# Substitutions in a minibinder against a Streptomyces polyketide synthase

The target, a polyketide synthase from an unclassified Streptomyces, or possibly one domain of it: MSSNIHPHSQEGLEAWLAEQIATHVGVPSGQILPDVDFADHGLESVSAFVLCGDIETYLDLAIEPTAAWDHPTVRALAQYLRGQLDLRDGPELSGLGSAKDHGGAGS

The starting binder, 74 residues long: PSAAERFYELYMENGGDDERVIRRFREEFPEYDEEQAREFVEVLEEYEARGKSPEEILESLEDFQKFIEKKMRR

This is the structural model for those sequences.
């Protein structure tokens, strides 16, 4: 349903994470529920670790290697990642180039 | 050397003999149990299969070491 939302929004992150987890556990991504622990979906410890490495690559973002363990649901991890992106990019959305948000490099 | 560095060396030295690698690793780093040492093998082999360079594999093992250390503190 929300497939055309911004990829780094909360919903976009949830969708992407569900796809990654689904690949690891071998189910359709629609079966990955946002509030169910990864372990209950069958995600193994090493897969959770590898997921964190994949997240770093996908978002170009340094995160703790334990992030999926510390935030063990799609919703919780997406919320954490959203917060980390805010720290990297600045929570005031357009301090400079996008101060007008309005202008140029606004994505 | 770090546990991640020693694990990588042991793996390369013992090529494919996971049980020997696990045993020798645990002799040097007894804070890791058998399951954890086996997980080091899994991480290394996953990234090897992805075609990662030795340096990238070592970084992943170092990151996995941090993962285990936080897990152990819980």
């Amino acid at each position: 349903m929300s497939s055309n939302i911004h990829p780094h929004s909360q919903e976009g992150l949830e969708a992407w994470l569900a796809e990654q987890i689904a690949t690891h556990v071998g189910v359709p991504s629609g079966q990955i529920l946002p509030d169910v622990d990864f372990a209950d979906h069958g995600l193994e410890s090493v897969s959770a670790f590898v997921l964190c490495g994949d997240i770093e690559t996908y978002l170009d973002l340094a995160i703790e290697p334990t992030a999926a363990w510390d935030h063990p649901t799609v919703r919780a991890l997406a919320q954490y990642l959203r917060g980390q992106l805010d720290l990297r990019d600045g929570p005031e959305l357009s301090g400079l180039g996008s101060a007008k948000d309005h202008g140029g490099a606004g994505s | 050397p770090s546990a991640a560095e020693r694990f990588y060396e042991l793996y390369m030295e013992n090529g494919g003999d996971d049980e020997r690698v696990i045993r020798r690793f645990r002799e040097e780093f007894p804070e890791y149990d058998e399951e954890q040492a086996r997980e080091f093998v899994e991480v290394l082999e996953e990234y090897e299969a992805r075609g990662k360079s030795p340096e990238e594999i070592l970084e992943s093992l170092e990151d996995f070491q941090k993962f285990i250390e936080k897990k152990m503190r819980r």

The target site combines helical residues (S45, V46, F49, V50, G53, D54, E56, W69, D70) with a loop running from I63 to T66. It offers a hydrophobic patch with acidic neighbours, which the binder faces with helices 3 and 4.

All structures and binding outcomes here come from a model, not from measurement. Substitutions are always in the binder, and each mutant is compared with the template, the best design so far.

## R50->L/F67->W/K71->V

What happens when both interface helices change?

Predicted affinity falls sharply. In the template, binder R50 forms a salt bridge with target D54, binder F67 lies against target F49, T66 and W69, and binder K71 hydrogen-bonds to target S45. The mutant cannot be placed reliably, so its contacts offer no explanation.

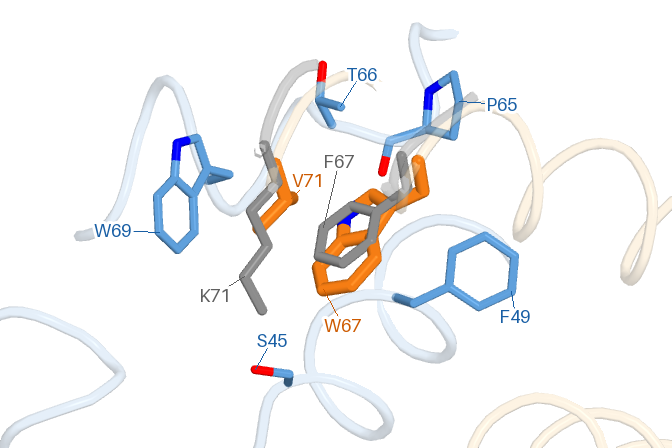
F67->W/K71->V near target S45, F49 and W69, with old side chains gray, new ones orange and target residues blue. The close-ups each come from a single predicted structure, whose polar contacts are dashed; the description keeps to bonds found in a majority of the models.

## R50->W/K66->Y/R74->Q

How do three neutral residues compare with three basic ones?

The mutant is inferior by the score. Binder Y66 gains a hydrogen bond to target E64, but W50 merely rests against target D54 and Q74 lets go of target W69. The lost salt bridge may outweigh the gain.

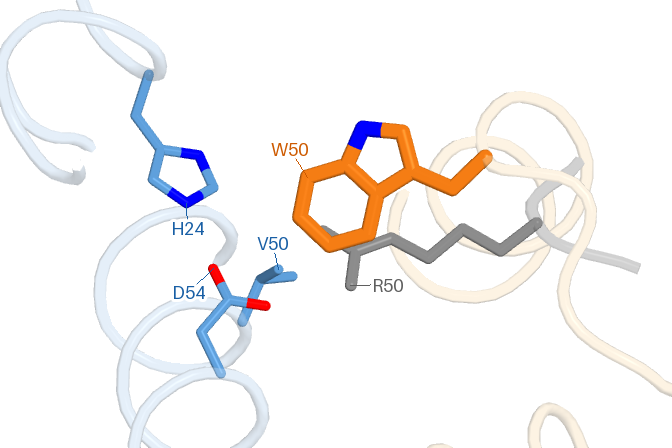
R50->W beside target H24, V50 and D54.

## E62->R/K66->I/K71->M

What comes of these changes along helix 4?

Predicted affinity rises, and this mutant becomes the template. Binder M71 gives up the hydrogen bond to target S45 but stays against target W69, whose ring plausibly suits a flexible, nonpolar neighbour. Binder I66 only grazes target P65, R62 has no lasting contact, and R74 shifts from target W69 to D70. No substitution can be credited alone.

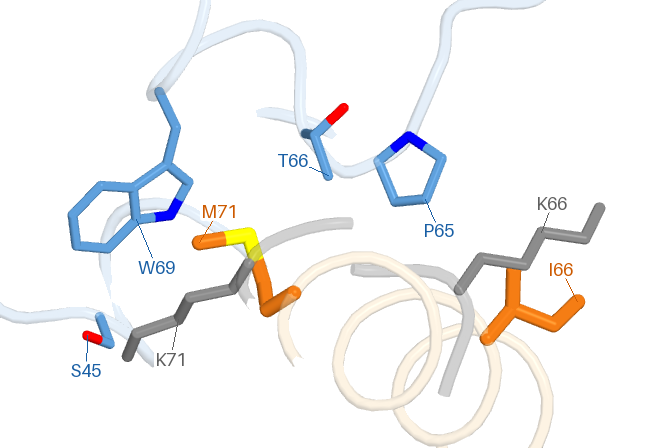
K71->M/K66->I with target S45, P65, T66 and W69.

## E42->D/D63->H/M71->N

Does it matter which polar residues fill these positions?

This mutant is expected to be a weaker binder. Binder D42 and H63 still touch target V46 and F49, respectively. The shorter N71 loses target W69, and binder R74 loses its salt bridge to target D70, either of which may contribute.

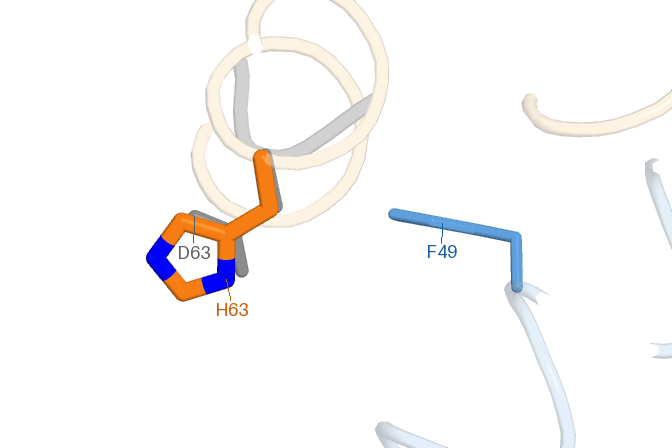
D63->H beside target F49.

## E39->A/Y47->F/F67->E

What if helix 3 loses polar groups while helix 4 gains an acid?

The mutant is far inferior by the score, and its placement is uncertain. In the template, binder E39 and Y47 touch target V46 and V50. A plausible cost is putting a charge at binder position 67, where phenylalanine covers target F49, P65, T66 and W69.

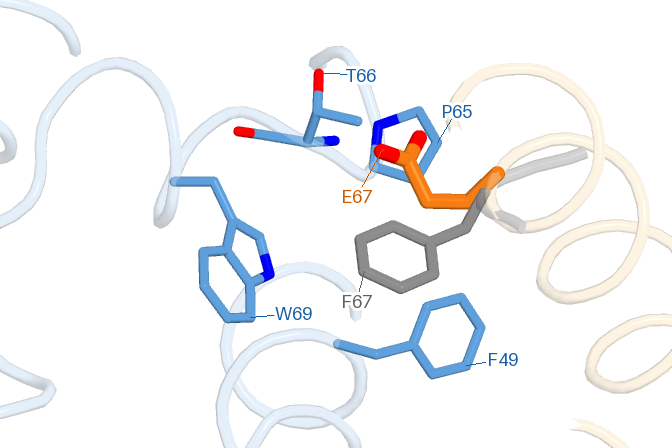
F67->E, laid onto the earlier design's pose, with target F49, P65, T66 and W69.

## E39->T/F67->M/R74->H

How does methionine fare at position 67 in this company?

Predicted affinity falls. Binder T39 keeps target V46, but M67 holds only target F49 and T66, losing P65 and W69. Binder H74 drops the salt bridge to target D70, so the cost cannot be assigned to methionine.

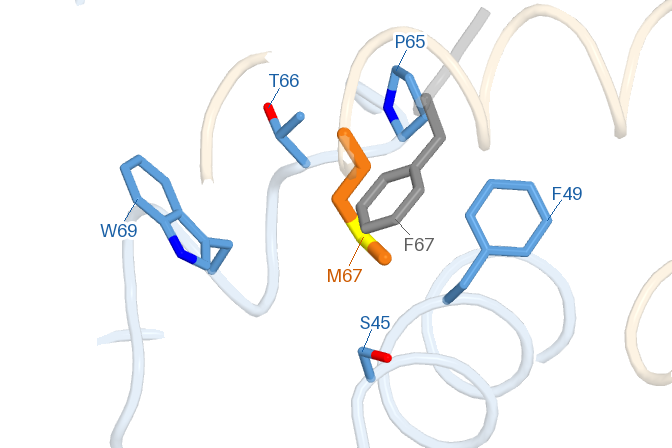
F67->M among target S45, F49, P65, T66 and W69.

## E42->I/K70->Y

What follows from removing a charge on each helix?

A much weaker binder is expected. Binder I42 keeps target V46 and ends a like-charge encounter with target E44. Binder Y70 still touches target T66 but cannot replace lysine's salt bridge to target E64, a likely source of the loss.

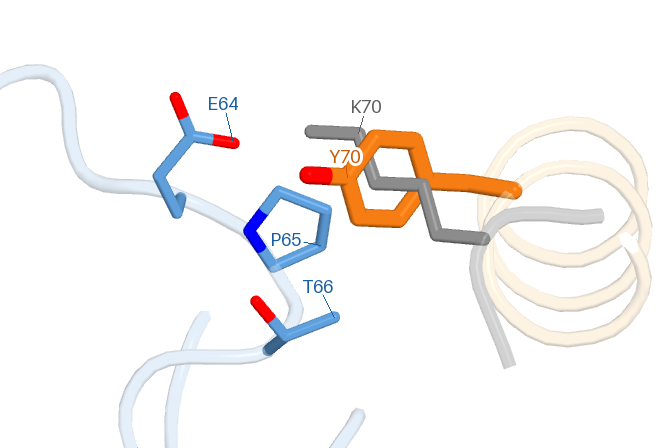
K70->Y beside target E64, P65 and T66.

## E46->V/S60->Q/F67->M

And methionine at position 67 with different partners?

The mutant is superior by the score and becomes the template. Binder V46 meets target V50, plausibly a better hydrophobic match than glutamate. Binder M67 touches target P65, T66 and W69 but leaves F49, which binder Q60, like serine before it, only brushes. Binder D63 now sits near the like-charged target E56. Methionine's mixed results suggest that its partners matter.

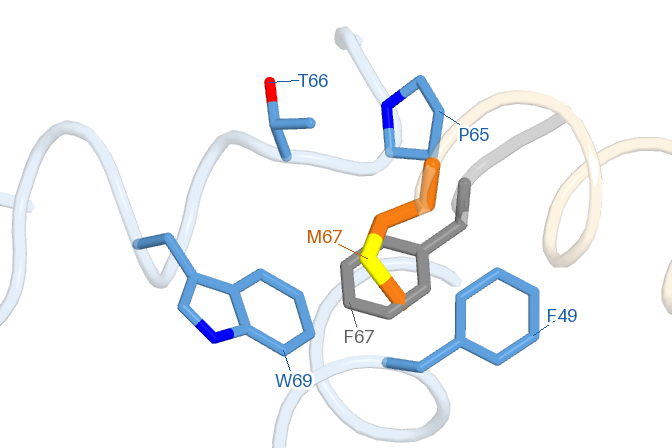
F67->M with target F49, P65, T66 and W69.

## R50->Y/D63->K/R74->K

What does redistributing positive charge do?

Predicted affinity drops. Binder K63 turns the repulsion from target E56 into a salt bridge and adds target P65. However, binder Y50 trades the bridge to target D54 for contact with target V50, perhaps cancelling that benefit. Position 74 is disengaged before and after.

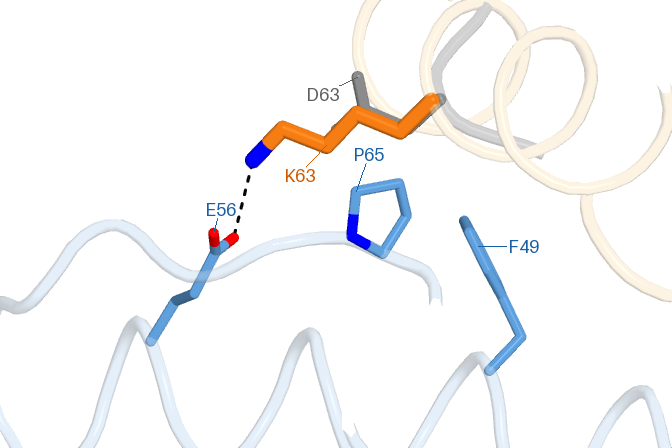
D63->K with target F49, E56 and P65.

## E42->F/Q60->F

What is the effect of two added phenylalanines?

By the score, the mutant is far inferior. Binder F42 still touches target V46, and F60 hardly reaches target F49. Nearby, binder F64 takes over target V46 from binder V43, and binder M67 gains target F49. These shifts do not clearly explain the loss.

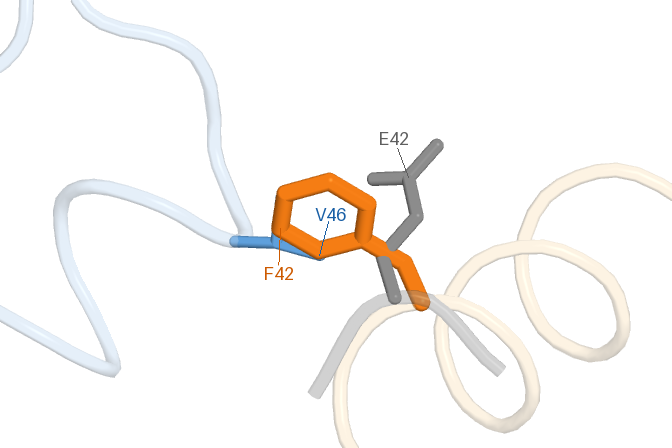
E42->F beside target V46.

## Y47->K/F64->W/I66->L

How does the hydrophobic patch respond to these replacements?

Predicted affinity falls steeply. Binder W64 extends beyond target F49 to S45 and V46, but K47 largely loses tyrosine's contact with target V50. Binder L66 and M67 both part from target P65. The larger ring may disturb the fit around it.

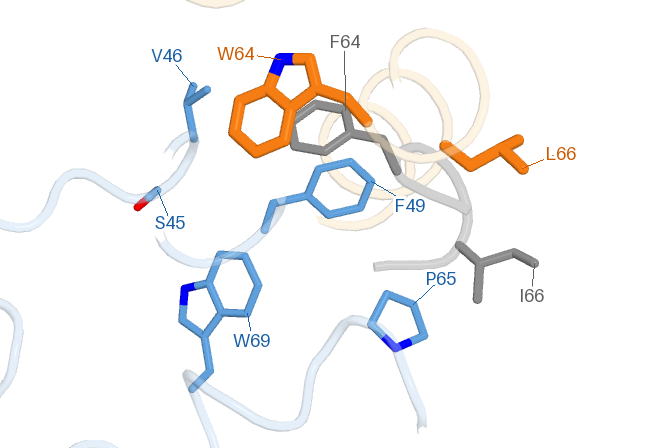
F64->W/I66->L with target S45, V46, F49, P65 and W69.

## R50->H/F64->Y/R74->K

What happens when a hydroxyl is added and two arginines are replaced?

The mutant is expected to bind much more weakly. Binder Y64 adds target V46 and K74 pairs with target D70. Yet binder H50 loses target D54, and binder V46 separates from target V50, suggesting a loosened helix 3.

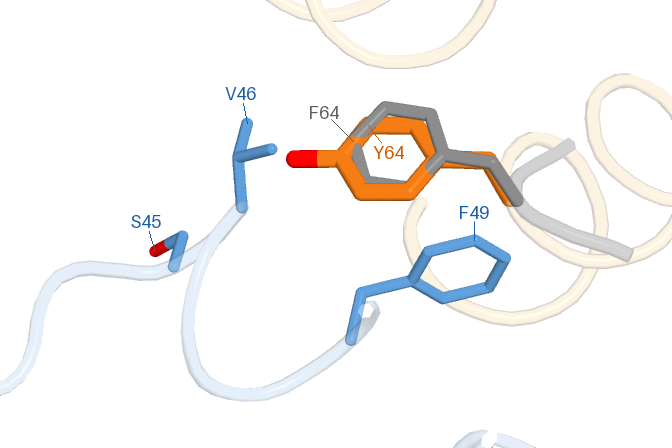
F64->Y near target S45, V46 and F49.

## D63->R/M67->L

How do arginine and leucine work one helical turn apart?

A stronger binder is expected, and the mutant becomes the template. Binder R63 replaces the repulsion from target E56 with a salt bridge while touching target F49 and P65. Binder L67 adds target F49 to methionine's contacts. Both changes plausibly help, and unlike the K63 mutant, this one keeps binder R50.

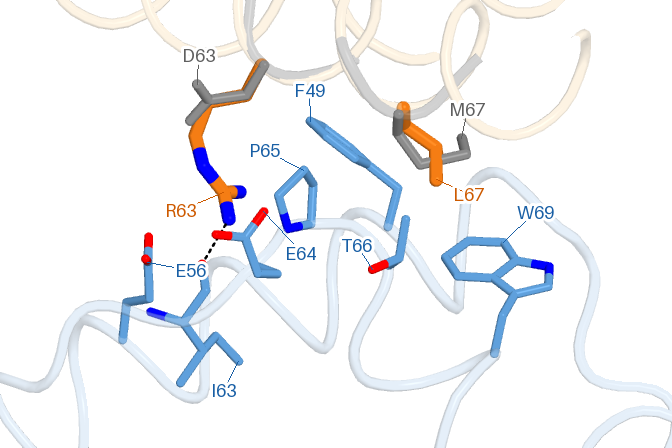
M67->L/D63->R with target F49, E56, P65, T66 and W69.

## E42->W/R50->Y/L67->V

What about larger rings on helix 3 and a smaller residue on helix 4?

This mutant is inferior by the score. Binder W42 touches target E44 and V46, and V67 keeps leucine's partners. Binder Y50 offers target D54 only a hydrogen bond, while binder R74 loses the template's bridge to target D70. Weaker charge pairing may be responsible.

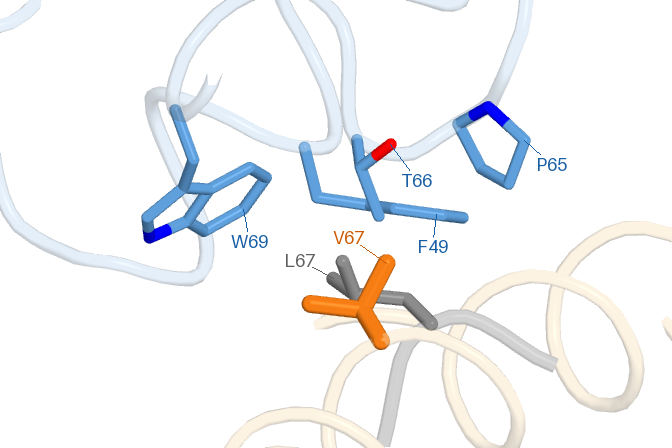
L67->V among target F49, P65, T66 and W69.

## V46->L/R63->L

How does leucine serve at these two positions?

Predicted affinity declines. Binder L46 touches target V50 just as valine does. Binder L63 keeps target F49 but loses P65 and the E56 salt bridge, making it the likelier cause.

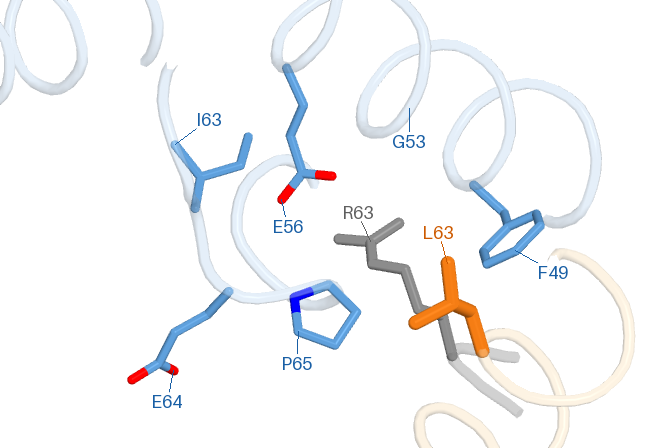
R63->L near target F49, E56 and P65.

## R50->A/F64->Y/R74->F

What if tyrosine at position 64 comes with two nonpolar replacements?

The mutant is far inferior by the score. Binder A50 and F74 forfeit the salt bridges to target D54 and D70. Binder Y64 stays on target F49, but L67 slips off it. Lost charge pairs and poorer packing may both contribute.

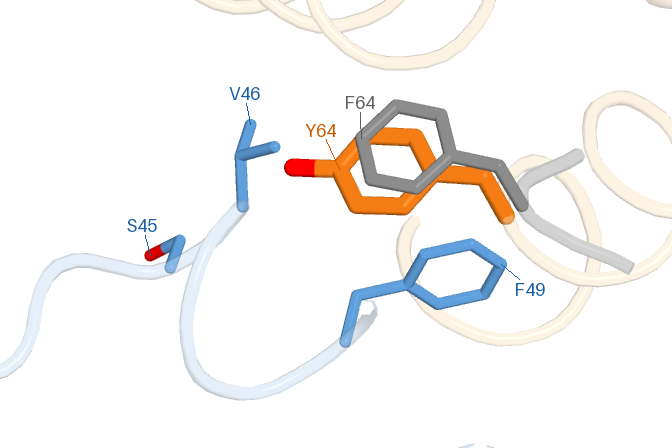
F64->Y with target S45, V46 and F49.

## Q60->D/R63->Q/K70->R

How do these polar exchanges affect helix 4?

A weaker binder is expected. Binder R70 preserves the bridge to target E64, and D60 remains marginal to target F49. Binder Q63 loses target E56 and P65, and binder R74 loses target D70, which together could explain the decline.

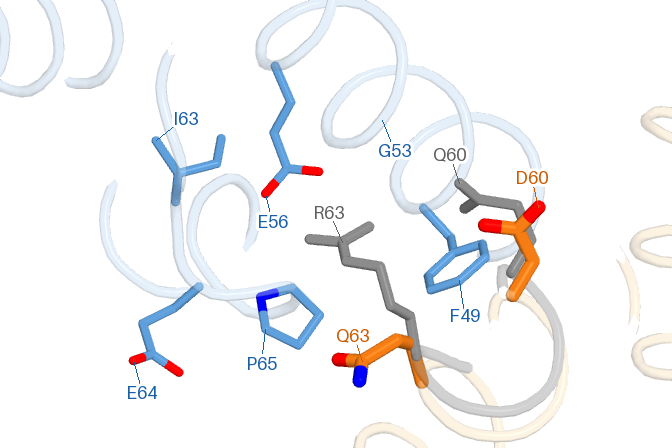
R63->Q/Q60->D near target F49, E56 and P65.

## What the predictions favor

The best design carries E46->V/S60->Q/E62->R/D63->R/K66->I/F67->L/K71->M. It is far superior to the start by the score, and its interface is modelled with confidence.

Its sequence: PSAAERFYELYMENGGDDERVIRRFREEFPEYDEEQAREFVEVLEVYEARGKSPEEILEQLRRFQILIEKMMRR

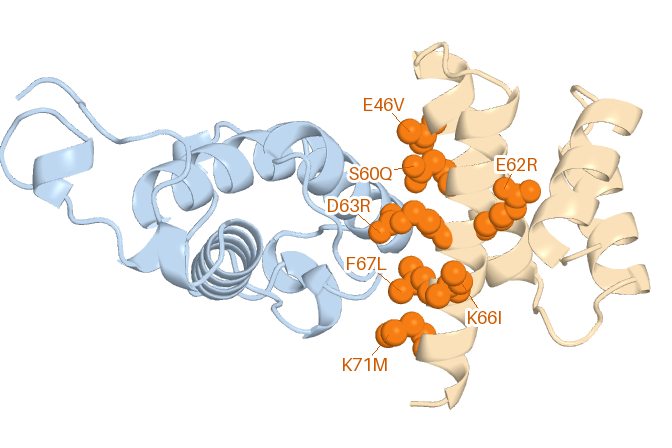
The final complex, with the target pale blue, the binder pale orange and side chains that differ from the start as orange spheres.

The predictions favor a hydrophobic centre. Binder V43 and F64 cover target F49, binder V46 and Y47 meet target V50, and binder M71 lies against target W69. Leucine at binder position 67 spans target F49, P65, T66 and W69.

Around that centre, they favor long, basic side chains. Binder R50 pairs with target D54, R63 with E56, K70 with E64 and, less consistently, R74 with D70. Every mutant that replaces binder R50 is inferior by the score.

The predictions argue against neutralizing these basic residues, enlarging binder F64, or placing charge at binder positions 47 and 67. Binder E39 and E42 border target V46, and no mutant replacing either improves on its template. Because substitutions always come in groups, these preferences for single positions remain inferences.